Engineer: The target is a cytoplasmic protein from Agaricomycetes: MSALTNVALPITKATITVRVIKSFEYRTERSLVLHELDLQKTTVGELKNIAKQAVKSGPGWKAYRNVDLDTLKLYTKAHGAKTSNLIINLDHDDWILGDESKTLAEVGLENETEVSFFNREAYEKYRLNPEIRWDVSG

The starting nanobody, numbered sequentially like the target, is: QVQLVESGGGLVRTGGSLRLSCAASGSTSGIYNMKWYRQAPGLQREWIATILYNGKVLYASSVEGRFTGSRENEETVYLYLNNLEPEDTAVYYCEVWNSGDSRYYWGQGTQVTVSS

Analyst: All structures and binding outcomes here are computed, not measured.

Engineer: The first trial is N33E/L58I. In the nanobody's CDR1, N33 hydrogen-bonds to target D93, while CDR2's L58 grazes target R120. What happens?

Analyst: Predicted affinity increases, making this the current lead. E33 forms a salt bridge with R120, despite sitting near acidic D93, and I58 rests against R120. Either replacement could be responsible.

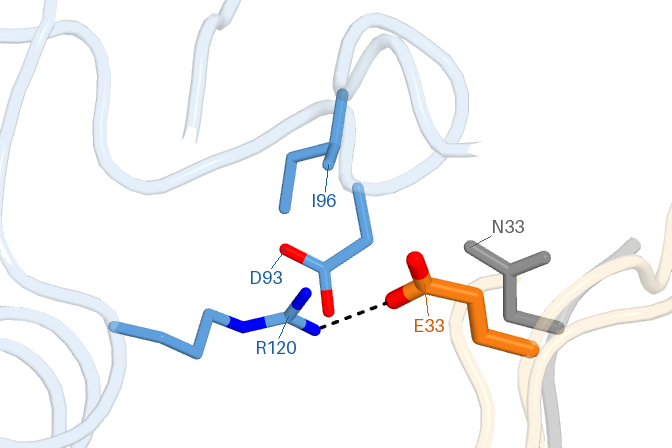
N33E near target D93, I96 and R120, with the old side chain gray, the new one orange and target residues blue. Throughout, dashed lines are the polar contacts of just the one model drawn; the text goes by what most predictions agree on, which may be fewer bonds.

Engineer: What about Y32W/K56Y? Y32 in CDR1 leans on target D94, and K56 in CDR2 pairs with target E100.

Analyst: The modelled interaction gets much weaker, with no reliable placement of the nanobody. Tyrosine cannot supply lysine's positive charge, but the bulkier W32 may also matter.

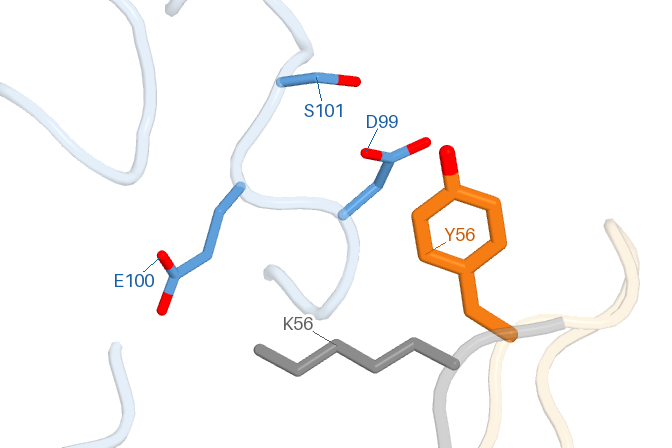
K56Y beside target D99, E100 and S101.

Engineer: In CDR3, E95 makes a salt bridge with target R127. How does E95Y fare?

Analyst: It underperforms in silico. Y95 touches and hydrogen-bonds to R127, but the charge pairing disappears, along with the nanobody's Y37 hydrogen bond to that arginine. An acid seems the better partner.

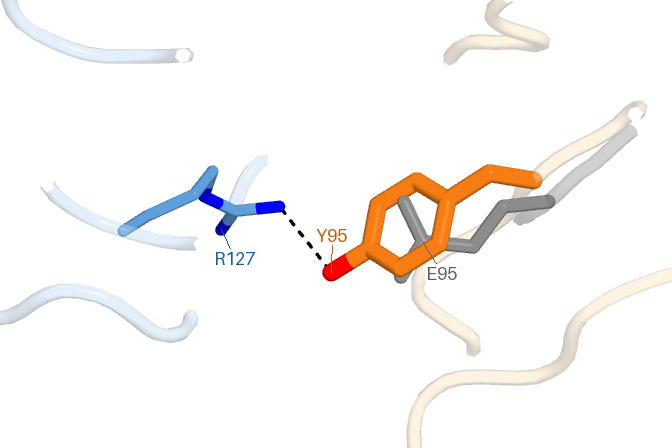
E95Y beside target R127.

Engineer: And N54R? This CDR2 asparagine only brushes target D99.

Analyst: The variant is predicted to bind more weakly. R54 gains a salt bridge with D99 but also approaches target K102, whose positive charge may cancel the benefit.

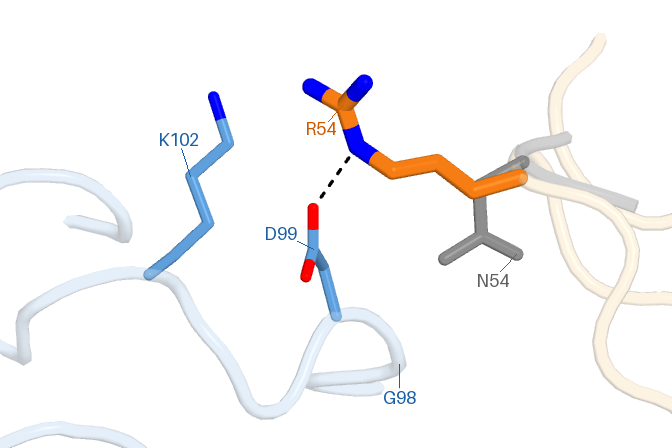
N54R with target G98, D99 and K102.

Engineer: Next is K35N in CDR1. K35 bridges target D93 and E124, close to the positive R120 and R127.

Analyst: Predicted affinity decreases sharply, and the complex has no trustworthy arrangement. Short, neutral asparagine probably cannot replace lysine's pairing with those acids.

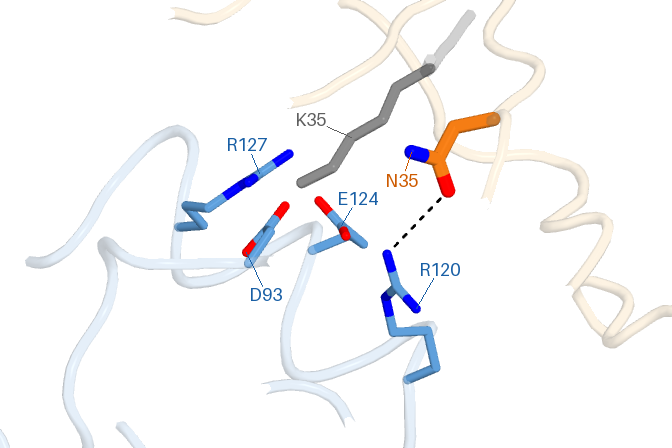
K35N among target D93, R120, E124 and R127.

Engineer: What does E33N/S99A do? E33 pairs with target R120, and CDR3's S99 touches target D94.

Analyst: It badly underperforms in silico, leaving the binding mode uncertain. A charge and a hydroxyl go together. The starting design also has N33, so that reversion alone may not explain it.

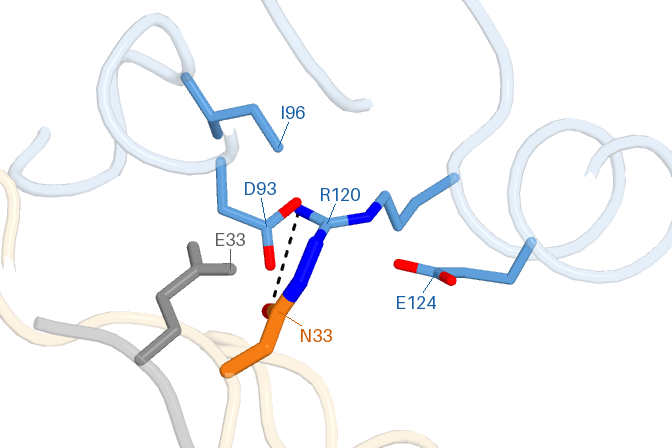
E33N with target D93, I96, R120 and E124.

Engineer: How about I58M, where isoleucine lies against target R120?

Analyst: The modelled interaction gets stronger, and this becomes the current lead. M58 keeps the R120 contact and also reaches target D70. Its longer, flexible side chain plausibly follows the surface better.

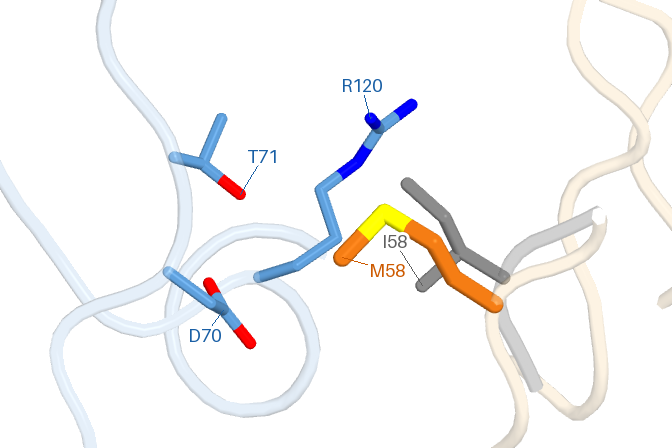
I58M near target D70, T71 and R120.

Engineer: Then comes T50W/W97A. CDR2's T50 touches target R120. CDR3's W97 covers target D91 through D94 and hydrogen-bonds to D94.

Analyst: This is predicted to bind far more weakly, without a dependable docking position. Alanine presumably gives up the ring's broad coverage, and W50 could crowd the interface, but their effects are inseparable here.

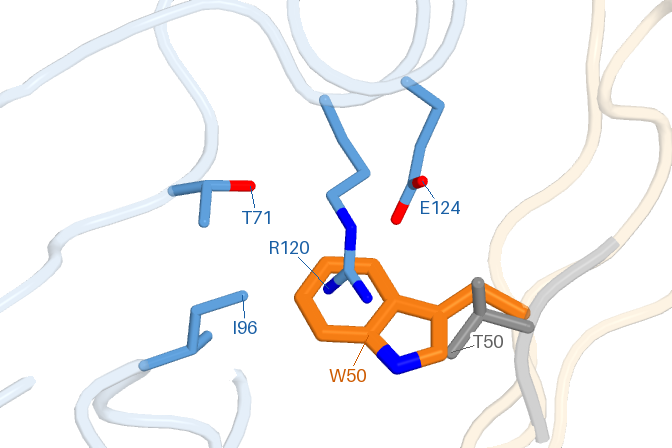
T50W, overlaid on the earlier pose, with target T71, I96, R120 and E124.

Engineer: And T50E alone, at that same contact with R120?

Analyst: Predicted affinity decreases steeply. E50 forms a salt bridge with R120, but the nanobody's E33 loses its own, and E50 sits near target D93. It seems to swap one charge pair for another while crowding acids together.

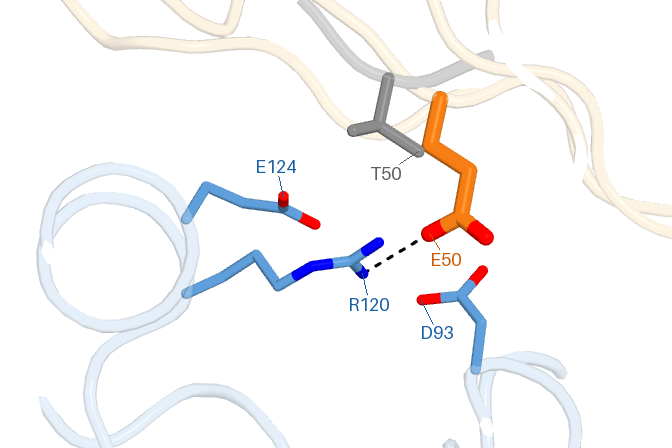
T50E with target D93, R120 and E124.

Engineer: E33D/K35R preserves both charges. E33 pairs with target R120, and K35 with target D93 and E124. What follows?

Analyst: A much weaker modelled interaction. R35 keeps those salt bridges, while the shorter D33 hardly reaches R120. Lost reach or arginine's bulk may be the cause.

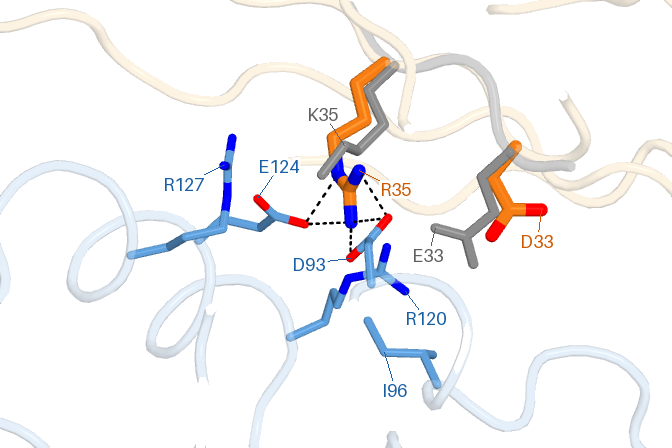
E33D/K35R among target D93, I96, R120, E124 and R127.

Engineer: What of E33I/T50I? Both original residues contact target R120, E33 through its charge.

Analyst: The pair underperforms heavily in silico, and no convincing complex emerges. Removing polar groups from such charged surroundings is a plausible cost, though neither replacement is isolated.

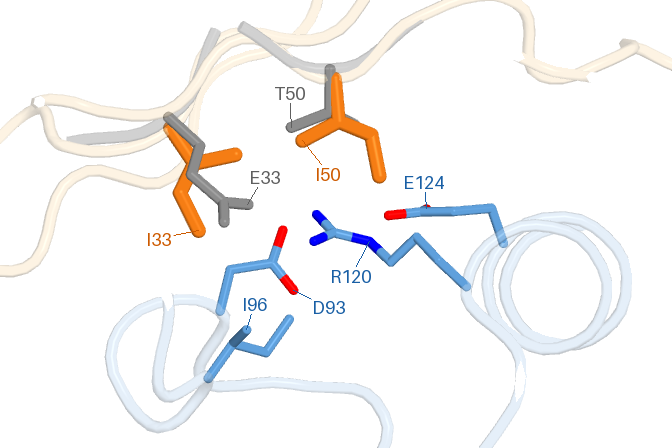
E33I/T50I, overlaid on the earlier pose, with target D93, I96, R120 and E124.

Engineer: Consider Y32F/W97D. Y32 touches target D94, and W97 spans the loop and helix from target D91 to D94.

Analyst: Predicted affinity decreases greatly, with the nanobody's position unresolved. D97 would put a small acid against an acidic patch, although losing Y32's hydroxyl may contribute.

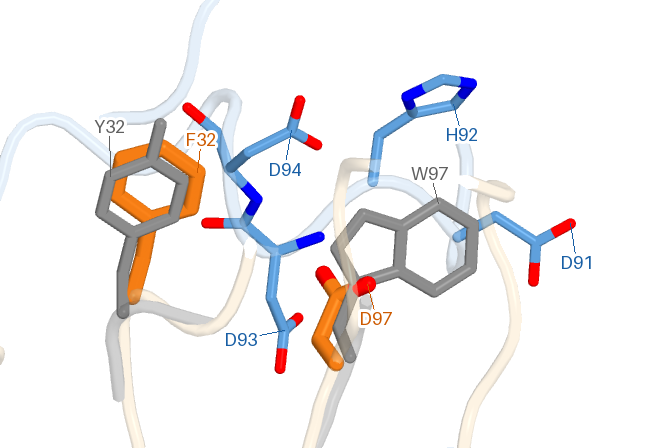
Y32F/W97D, overlaid on the earlier pose, with target D91, H92, D93 and D94.

Engineer: How does K35H/M58R compare? K35 pairs with target D93 and E124, while M58 contacts target D70 and R120.

Analyst: It is predicted to bind much more weakly, and the modelled placement is unreliable. Histidine is shorter than lysine and mostly uncharged, and R58 might repel R120. Either could hurt.

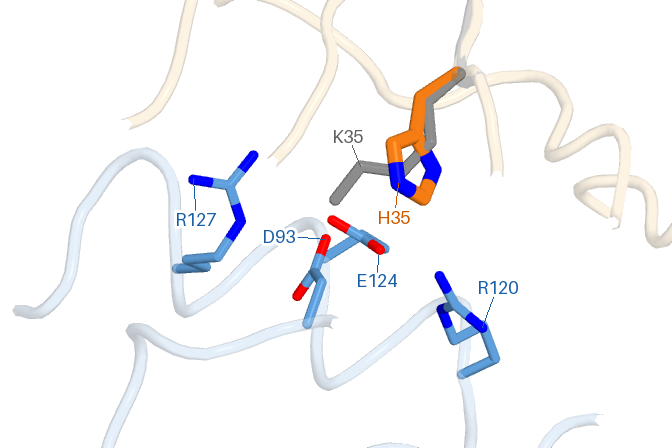
K35H, overlaid on the earlier pose, with target D93, R120, E124 and R127.

Engineer: Now T50H/Y104F. T50 touches target R120. CDR3's Y104 lies against target D91, D93 and R127, hydrogen-bonding to D93 and the L90 backbone.

Analyst: This outperforms in silico and becomes the current lead. H50 hydrogen-bonds to R120 and touches target I96, while E33 loses its salt bridge. F104 keeps the ring contacts without the hydrogen bonds. A compact, polar ring may suit position 50, but the credit cannot be divided.

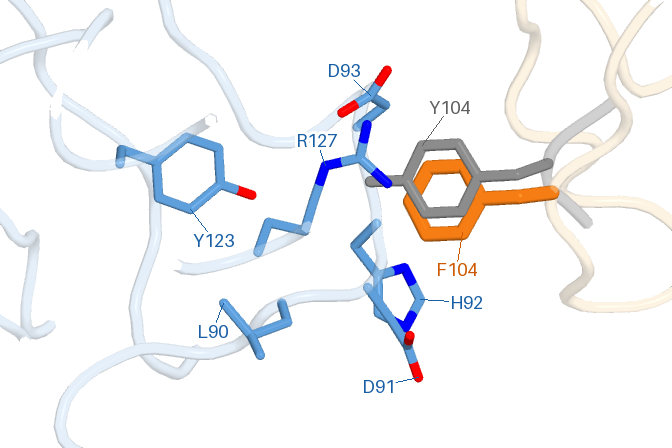
Y104F with target L90, D91, H92, D93, Y123 and R127.

Engineer: What about L52I/S99D? CDR2's L52 rests on target G98 and D99, and the nanobody's S99 skims target D94.

Analyst: Predicted affinity is essentially unchanged, so the current lead stays. I52 preserves leucine's contacts. The nanobody's new D99 hydrogen-bonds to target H92 but sits near acidic D94, and its K56 loses bonds to target D99 and S101. Gains and losses may balance.

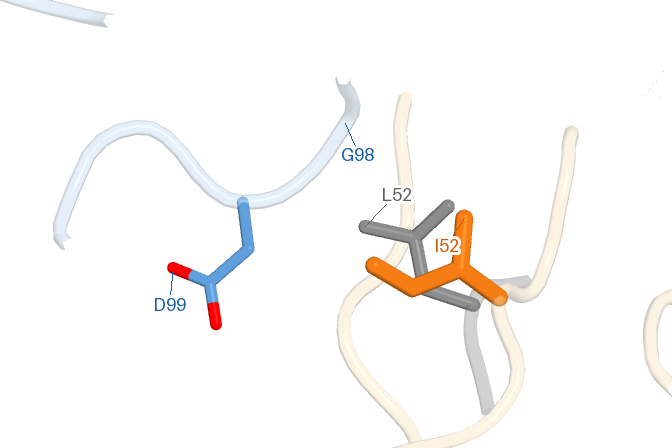
L52I beside target G98 and D99.

Engineer: And L52A/F104Y? L52 contacts target G98 and D99, and F104 contacts target D91, D93 and R127.

Analyst: The modelled interaction gets weaker. Y104 regains its hydrogen bonds, but A52 has no lasting contact with the target. Lost packing at position 52 is a likely cost, though the restored hydroxyl could also matter.

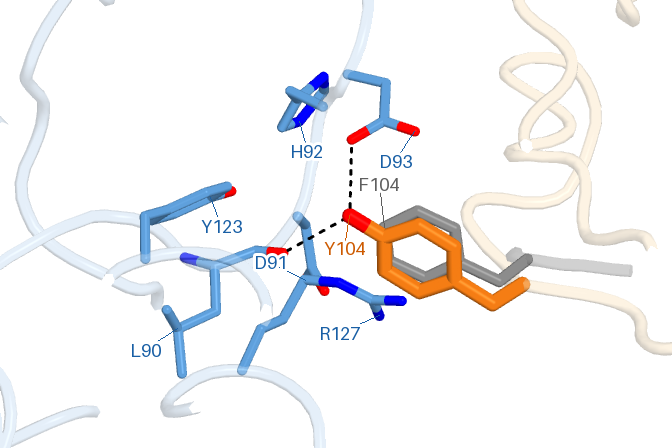
F104Y with target L90, D91, H92, D93, Y123 and R127.

Engineer: Which design is best overall?

Analyst: The one carrying N33E/T50H/L58M/Y104F, predicted to bind far more tightly than the start, with a confidently modelled interface: QVQLVESGGGLVRTGGSLRLSCAASGSTSGIYEMKWYRQAPGLQREWIAHILYNGKVMYASSVEGRFTGSRENEETVYLYLNNLEPEDTAVYYCEVWNSGDSRFYWGQGTQVTVSS

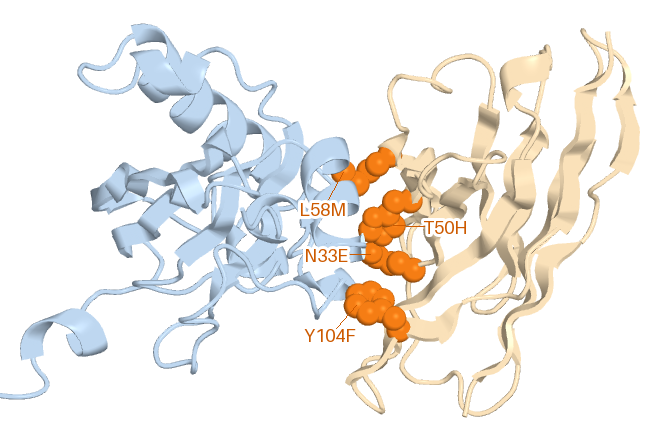
The whole final complex, with the target pale blue, the nanobody pale orange and side chains differing from the start as orange spheres.

Engineer: What does this target want from a binder?

Analyst: The predictions favor lysine at nanobody position 35 facing target D93, and glutamate at 95 facing target R127. They also favor aromatic rings at 97 and 104 over the stretch around target D91 and D93. Framework Y37, R45, W47, S61 and W106, never varied, meet the target helix spanning R120 to L128.

In CDR2, the preferred set is histidine at 50 beside target R120, leucine or isoleucine at 52, and N54 and K56 facing target D99. Flexible methionine suits 58, where it finally rests on target I96 and G98. E33 is retained but ends without a steady contact, so its role is uncertain.

The predictions argue against asparagine at 35, tyrosine at 95, glutamate at 50 and arginine at 54. Shrinking 52 or 97 also looks risky, though only paired replacements support that. Acids and bases lie close together on this surface, so a new salt bridge can bring a repulsive neighbor with it.